Side-chain swaps in a nanobody against a PIN domain protein

Our starting design is a nanobody of 121 residues, modelled against the helices and loops of a PIN domain-containing protein.

Target sequence: MIILDTSSVLAIARGHRKLLRVADNAAASPFRHLLVPALCLMQAEITDAGSGMSALALPGIDIEPLDTVSSVAVATMVRDGLGGPDVCHALYASLPSPQRPQTDLILTDREDDYPPGTVTVDIDDDRLDD

Starting binder: EVQLLESGGGLVQPGGSLRLSCAASGFTISDHYMSWVRQAPGKGPEWVSGIMSVRDATYYAASVKGRFTISRDNSKNTLYLQMNSLRAEDTAVYYCARLPGPRKVADAYPRGQGTLVTVSS

The predicted pose of the binder on its target:
């Protein structure tokens, strides 16, 4: 799994070439899925109307929903000062779980918004061309 | 009053192991992102490892990954750092801290007095 945060959603909506290629590759592969946390979608739509829906029109991109469990977990992270609700939803989505024991990486242009040690990749990183 | 008390430091040879402890009072460590931060002589503070309140997710600086393990015992309100395969460059005063956000190592609140780790032949 690869997490697209608010900045990645906005970048896709604005035509970011590397992320559009990543989305095309994800649509062609059964093993790679791109997830947008719901609160990142919401923040992208607040920032630039239509940006979240434009990104979700791409077939390789799905939503990580906000539910009762994730709402409480995200709230705990926000109270702890780890970031705003969209940052904390991306963090939550990236966490290892019994179903997905590895840490999922976050694609972002704002790596500094995440706590130390978070697995992030800059949206302009050359590794995305692989 | 919030207090953090680090212990377990000492003199150790390269390749050796130490376990650091941080006893917390005045707050519940399982509710917070808790970190180990170190400061070598004449250098600024360096974030080493963190453990998140949610799912006990753990994080490590590249320089220590694979050698150090962060953990906590909620019944004792105590944070731990197991340090294996120690190197001379690990010599520092080690602090436990709450880190409220990324890149705010100097703004960590609260933190203790630290425990000295010296790795030397």

Every structure and outcome here is a computed prediction, untested by experiment. Numbering runs sequentially along each chain, with no antibody scheme.

In the binder's first recognition loop, CDR1, His32 and Tyr33 hydrogen-bond to target Asp80. In CDR2, Val54 nestles among target Ala73, Met77, Tyr92 and Leu95, with binder Arg55 alongside. Framework Trp47 covers target Pro116 and Gly117, while Pro102 and Arg103 of CDR3 rest along target Asp112 to Tyr114. Each step swaps binder residues in the best design so far.

Does swapping Arg55 to Ser and Tyr59 to Asn leave predicted binding unchanged? No, it falls sharply. Arg55 hydrogen-bonds to target Tyr92 and the Pro96 backbone, and Tyr59 lies against target Gly117. The shorter replacements may not reach, but the variant has no reliable placement to inspect.

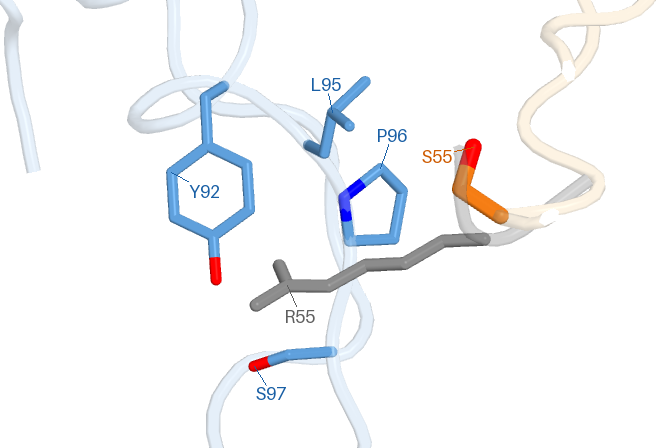
Binder Arg55 to Ser, with the old side chain gray, the new one orange, and target Tyr92, Leu95 and Pro96 blue. Here and below, any dashes link polar atoms that lie close in one sampled model; the text follows the consensus of the predictions, so the two can differ.

Suppose we could order Tyr33 to Val, Met52 to Val and Pro102 to Arg together: is binding expected to be better or worse? Much worse, with no dependable pose. Losing the Tyr33 ring from target Leu82 and Pro115 is one plausible cause, though the three swaps cannot be separated.

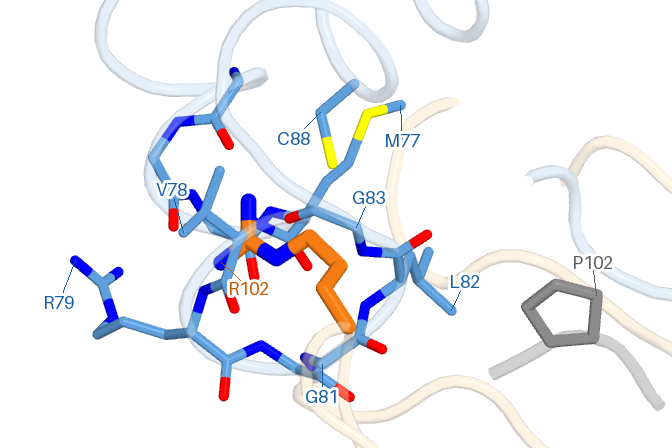
Binder Pro102 to Arg, overlaid on the earlier pose, with target Met77, Asp80 and Leu82.

May I ask whether His32 to Val, Pro102 to Lys and Arg103 to Gly reduce the modelled hold? Yes, the hold weakens, and the placement becomes uncertain. Valine cannot reproduce histidine's side-chain hydrogen bonding at target Asp80, and glycine has no side chain to lay against target Asp112. Either might matter.

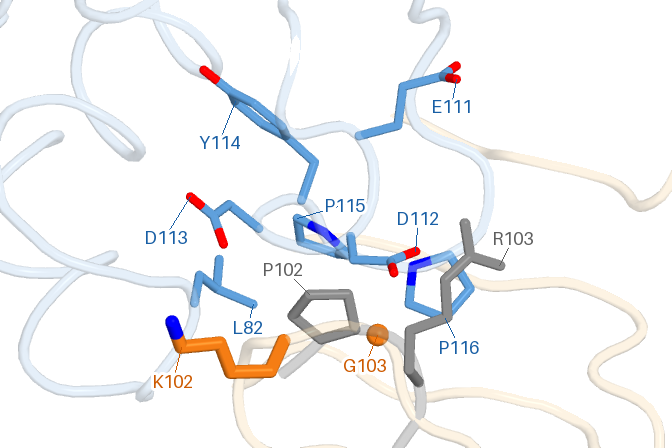
Binder Pro102 to Lys and Arg103 to Gly, with target Asp112, Asp113 and Tyr114.

Would we prefer a variant with Met52 to Ala, Pro100 to Arg and Arg103 to Gly? No, the starting design is predicted to bind better. There, Met52 only grazes target Met77, Leu82 and Leu95, and Pro100 brushes target Asp80 and Gly81. The variant finds no clear pose, so contacts cannot identify the culprit.

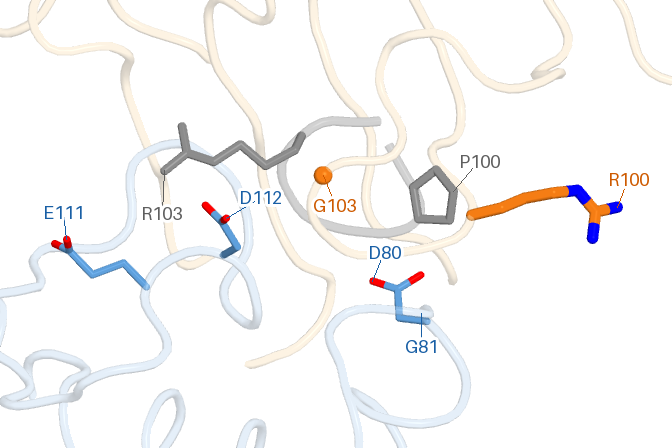
Binder Arg103 to Gly and Pro100 to Arg, with target Asp80, Gly81 and Asp112.

Can you tell me whether Pro100 to Arg alone improves predicted affinity? Yes, it improves, and we keep the swap. Arg100 settles against target Gly81, while binder Arg103 gains hydrogen bonds to target Thr120 and the Tyr114 backbone. Removing a rigid proline may let the loop fit more closely. The previous loss therefore seems to involve the accompanying swaps.

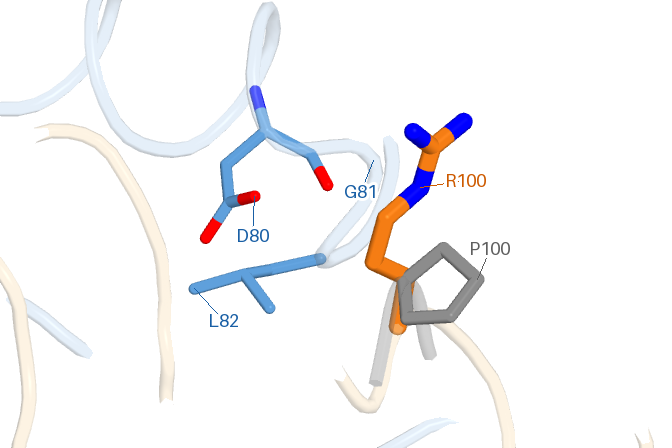
Binder Pro100 to Arg, with target Asp80, Gly81 and Leu82.

Do Tyr33 to Lys, Val54 to Trp and Lys104 to Tyr leave computed binding unchanged? No, it drops steeply, and no trustworthy pose emerges. Tryptophan may overfill valine's place against the target helices, and lysine brings charge where the Tyr33 ring meets nonpolar surface. Binder Lys104 has no consistent contact to lose.

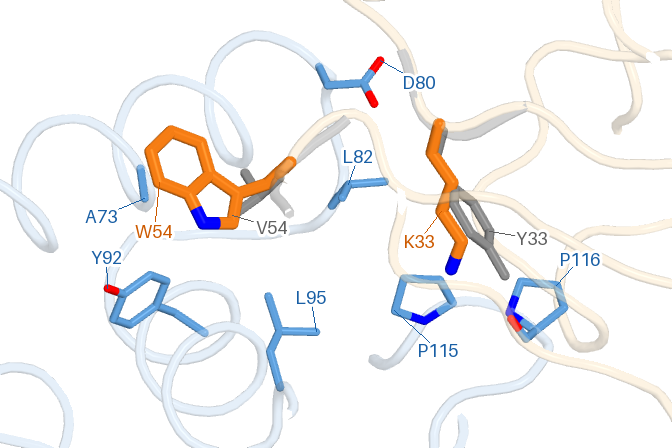
Binder Val54 to Trp and Tyr33 to Lys, overlaid on the earlier pose, with target Ala73, Asp80, Tyr92 and Pro115.

Should we expect better or worse binding from Tyr33 to Ser with Tyr59 to Asp? Worse. Ser33 adds a hydrogen bond to target Asp80 but gives up target Pro115 and Pro116. Asp59 bonds to target Thr103 instead of covering target Gly117 and Thr118. The new polar contacts apparently do not repay the loss of two rings.

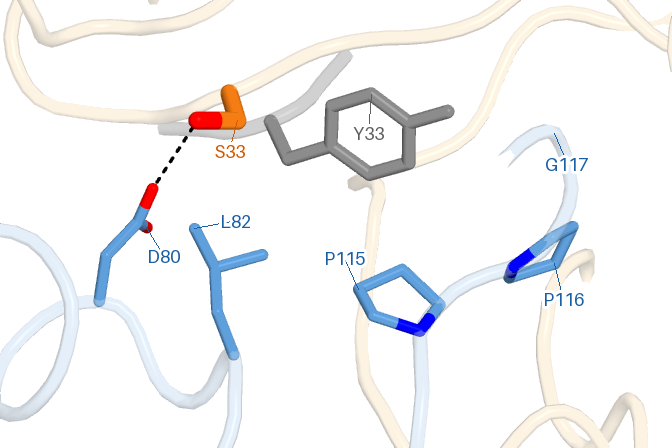
Binder Tyr33 to Ser, with target Asp80, Leu82, Pro115 and Pro116.

Do Arg100 to Lys and Pro102 to Val loosen the predicted hold? Yes, they do. Lys100 merely skims target Gly81, Val102 touches as lightly as the proline it replaces, and binder Arg103 loses its bond to the target Tyr114 backbone. Keeping the positive charge is not enough in this pairing.

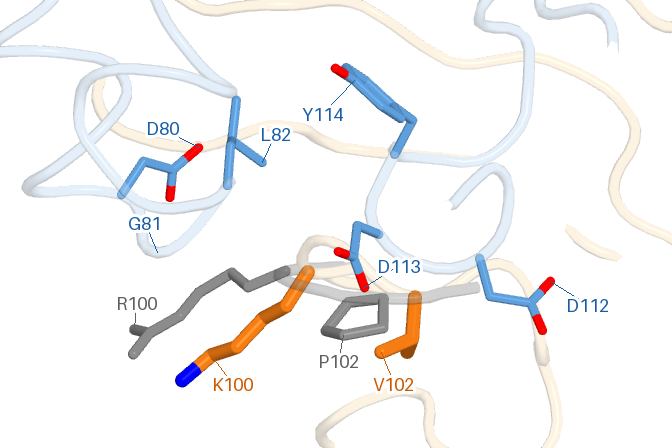
Binder Pro102 to Val and Arg100 to Lys, with target Gly81, Asp112 and Tyr114.

Would Met52 to Ala alone be preferable to the best design so far? No, its predicted binding is far weaker and its placement unresolved. In the Arg100 design, Met52 leans on target Leu82, and alanine probably leaves a hydrophobic gap.

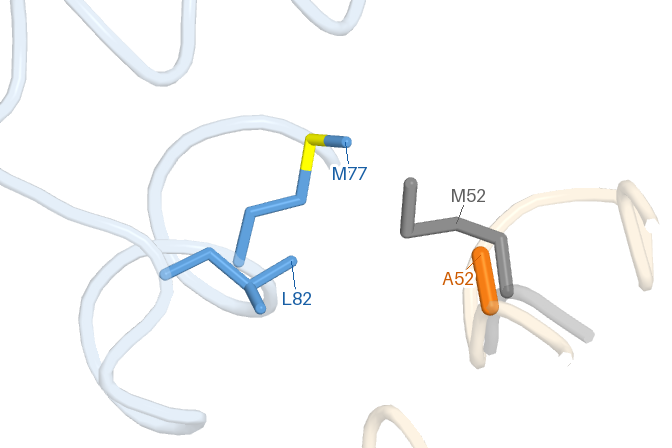
Binder Met52 to Ala, with target Met77 and Leu82.

Who can say whether His32 to Lys with Ala57 to Leu improves modelled affinity? It does not; affinity falls a long way. His32 hydrogen-bonds to target Asp80, and Ala57 just reaches target Leu95. Without a credible pose for the variant, the cause stays open.

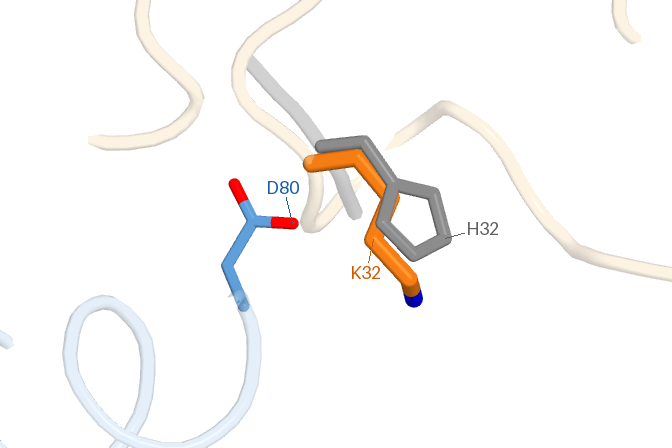
Binder His32 to Lys, with target Asp80.

Is predicted binding the same after Met52 to Ala and Arg103 to Tyr? No, it is much lower, with no settled pose. Tyrosine is unlikely to reproduce arginine's hydrogen bonds to target Tyr114, Thr118 and Thr120. But Ala52 alone causes a large loss, so we cannot judge Tyr103.

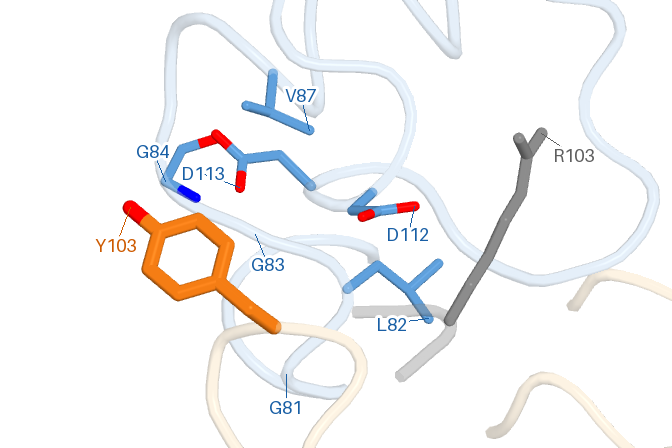
Binder Arg103 to Tyr, overlaid on the earlier pose, with target Leu82, Asp112 and Asp113.

If we order Gly101 to Lys with Pro102 to Lys, should we expect better or worse binding? Better, and both carry forward. Lys101 bonds to the target Asp113 backbone. Lys102 pairs its backbone with target Asp112 and Tyr114 and takes over the bonds to target Thr118 and Thr120 from binder Arg103, which now forms a salt bridge with target Asp113. Unlike proline, lysine has a backbone NH to donate, and its charge should suit this acidic stretch. Lys102 appeared in an earlier losing combination, so its surroundings seem to matter.

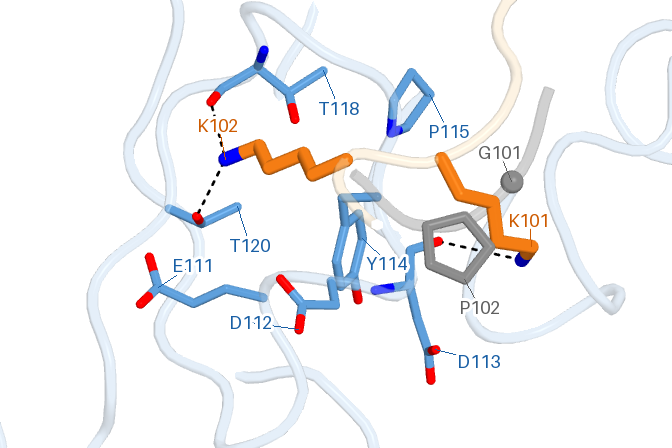
Binder Pro102 to Lys and Gly101 to Lys, with the old binder overlaid on the new pose, beside target Asp112, Asp113, Tyr114 and Thr120.

Might His32 to Lys, Ala57 to His and Arg103 to Gly reduce the computed hold? No, it becomes firmer, and all three stay. His57 rests against target Leu95 and Pro96, which alanine hardly reaches. Lys32 still touches target Asp80, without the hydrogen bond, and Gly103 gives up the salt bridge but bonds backbone to backbone with target Asp112. Arg103 may be dispensable now that Lys102 does its former job, though no single swap can take the credit.

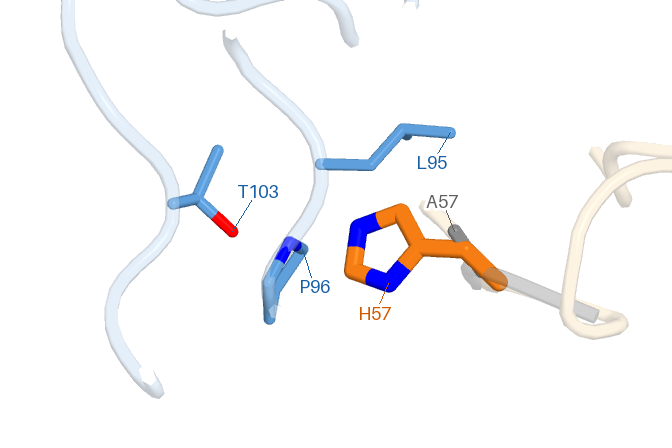
Binder Ala57 to His, with target Leu95, Pro96 and Thr103.

Would you favor Asp31 to Pro, Met52 to Val and Tyr59 to Leu over the best design so far? The prediction goes strongly against them. Binder position 31 stays peripheral, but Val52 loses methionine's packing, now against target Met77 and Leu91, and Leu59 loses target Thr118. Binder Arg55 also lets go of target Tyr92, suggesting a disturbance across CDR2.

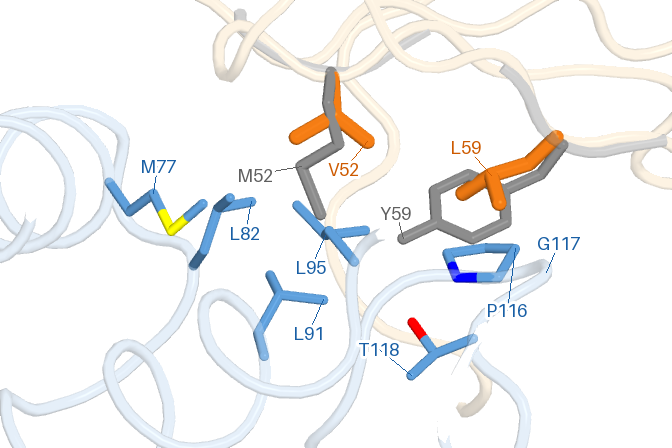
Binder Tyr59 to Leu and Met52 to Val, with target Met77, Leu91, Gly117 and Thr118.

Could you tell me whether Lys102 to Tyr raises predicted affinity? No, it lowers it greatly. Tyrosine keeps only the backbone pairing with target Tyr114, losing the bonds to target Asp112, Thr118 and Thr120. This site appears to suit a slender chain with a charged, hydrogen-donating tip.

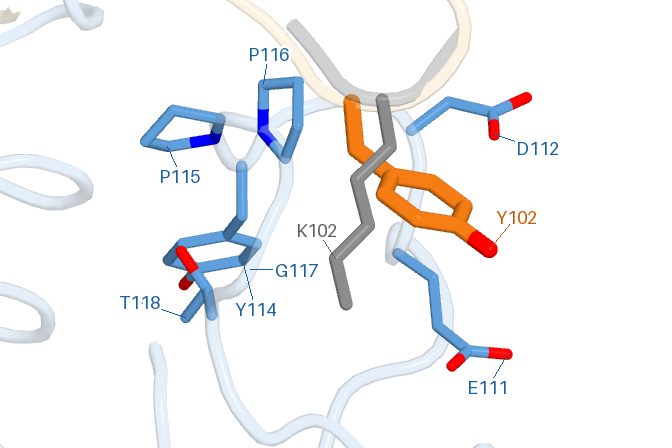
Binder Lys102 to Tyr, with target Asp112, Tyr114 and Thr118.

Do Leu99 to Pro and Lys101 to Leu leave modelled binding where it is? No, it goes down. Pro99 still meets target Pro116, but Leu101 loses lysine's hydrogen bonds to the backbones of target Leu82 and Asp113. Binder Lys102 also parts from target Asp112. The missing amine or a stiffer loop could be responsible.

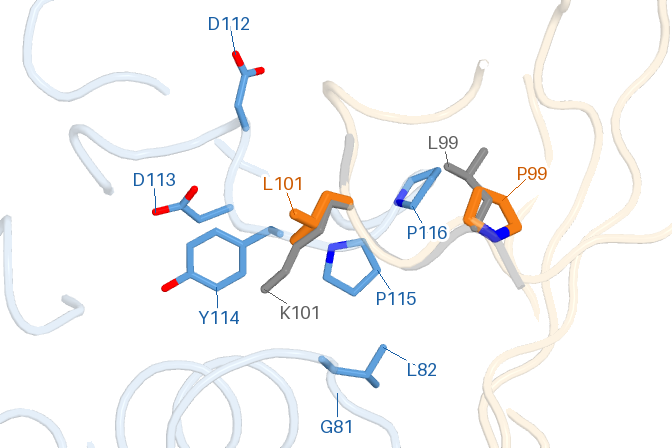
Binder Lys101 to Leu and Leu99 to Pro, with target Leu82, Asp113 and Pro116.

Is Leu99 to Phe expected to bind better or worse? Far worse. The ring keeps target Pro116 and adds target Leu82 and Pro115, yet binder Arg100 loses its contacts with target Asp80 and Leu82. The larger residue seems to gain packing at its neighbor's expense.

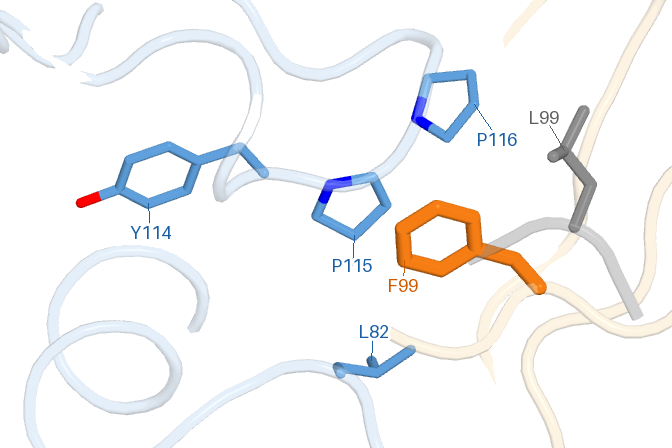
Binder Leu99 to Phe, with target Leu82, Pro115 and Pro116.

Does returning Lys102 to Pro weaken the predicted hold? Yes, it does. Proline touches target Asp112 and Pro116 but makes none of lysine's hydrogen bonds. This single swap shows that Lys102 itself contributes, although the contacts do not fully explain why proline costs less than tyrosine.

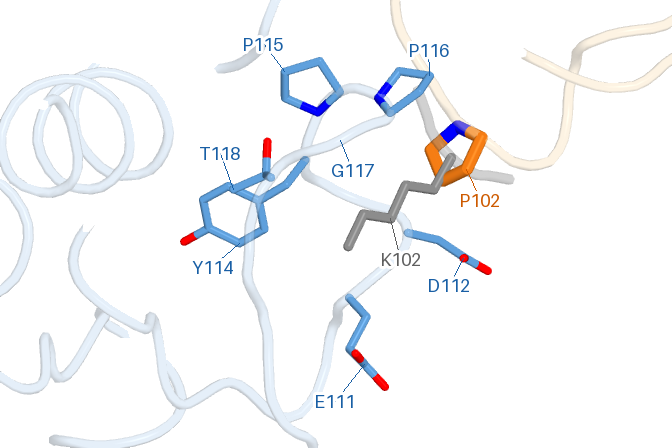
Binder Lys102 to Pro, with target Asp112, Tyr114, Pro116 and Thr118.

The best design overall carries His32 to Lys, Ala57 to His, Pro100 to Arg, Gly101 to Lys, Pro102 to Lys and Arg103 to Gly. It is predicted to bind far better than the start, with a confidently modelled interface.

Final binder: EVQLLESGGGLVQPGGSLRLSCAASGFTISDKYMSWVRQAPGKGPEWVSGIMSVRDHTYYAASVKGRFTISRDNSKNTLYLQMNSLRAEDTAVYYCARLRKKGKVADAYPRGQGTLVTVSS

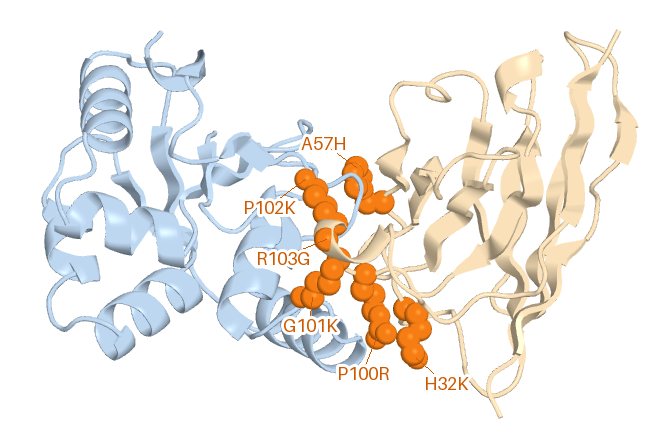
The whole final complex, with the target pale blue, the binder pale orange and the changed side chains as orange spheres.

So what does this target want? The predictions favor a basic CDR3 that hydrogen-bonds to exposed backbone around the target's aspartates. Binder Arg98 and Arg100 engage target Asp80, binder Lys101 reaches target Leu82 and Asp113, and binder Lys102 links target Asp112, Tyr114, Thr118 and Thr120.

Beside that loop, they favor well-fitted packing. Binder Tyr33, Trp47, Tyr59 and Leu99 cover the target loop from Pro115 to Thr118. A long nonpolar Met52 and a compact Val54 meet the target helices, with binder Arg55 and His57 near target Pro96.

Single swaps argue most directly against shrinking binder Met52 to alanine, enlarging Leu99 to phenylalanine, placing tyrosine at 102, or leaving proline at 100 or 102. Combined swaps suggest, less firmly, keeping the binder's tyrosine rings at 33 and 59.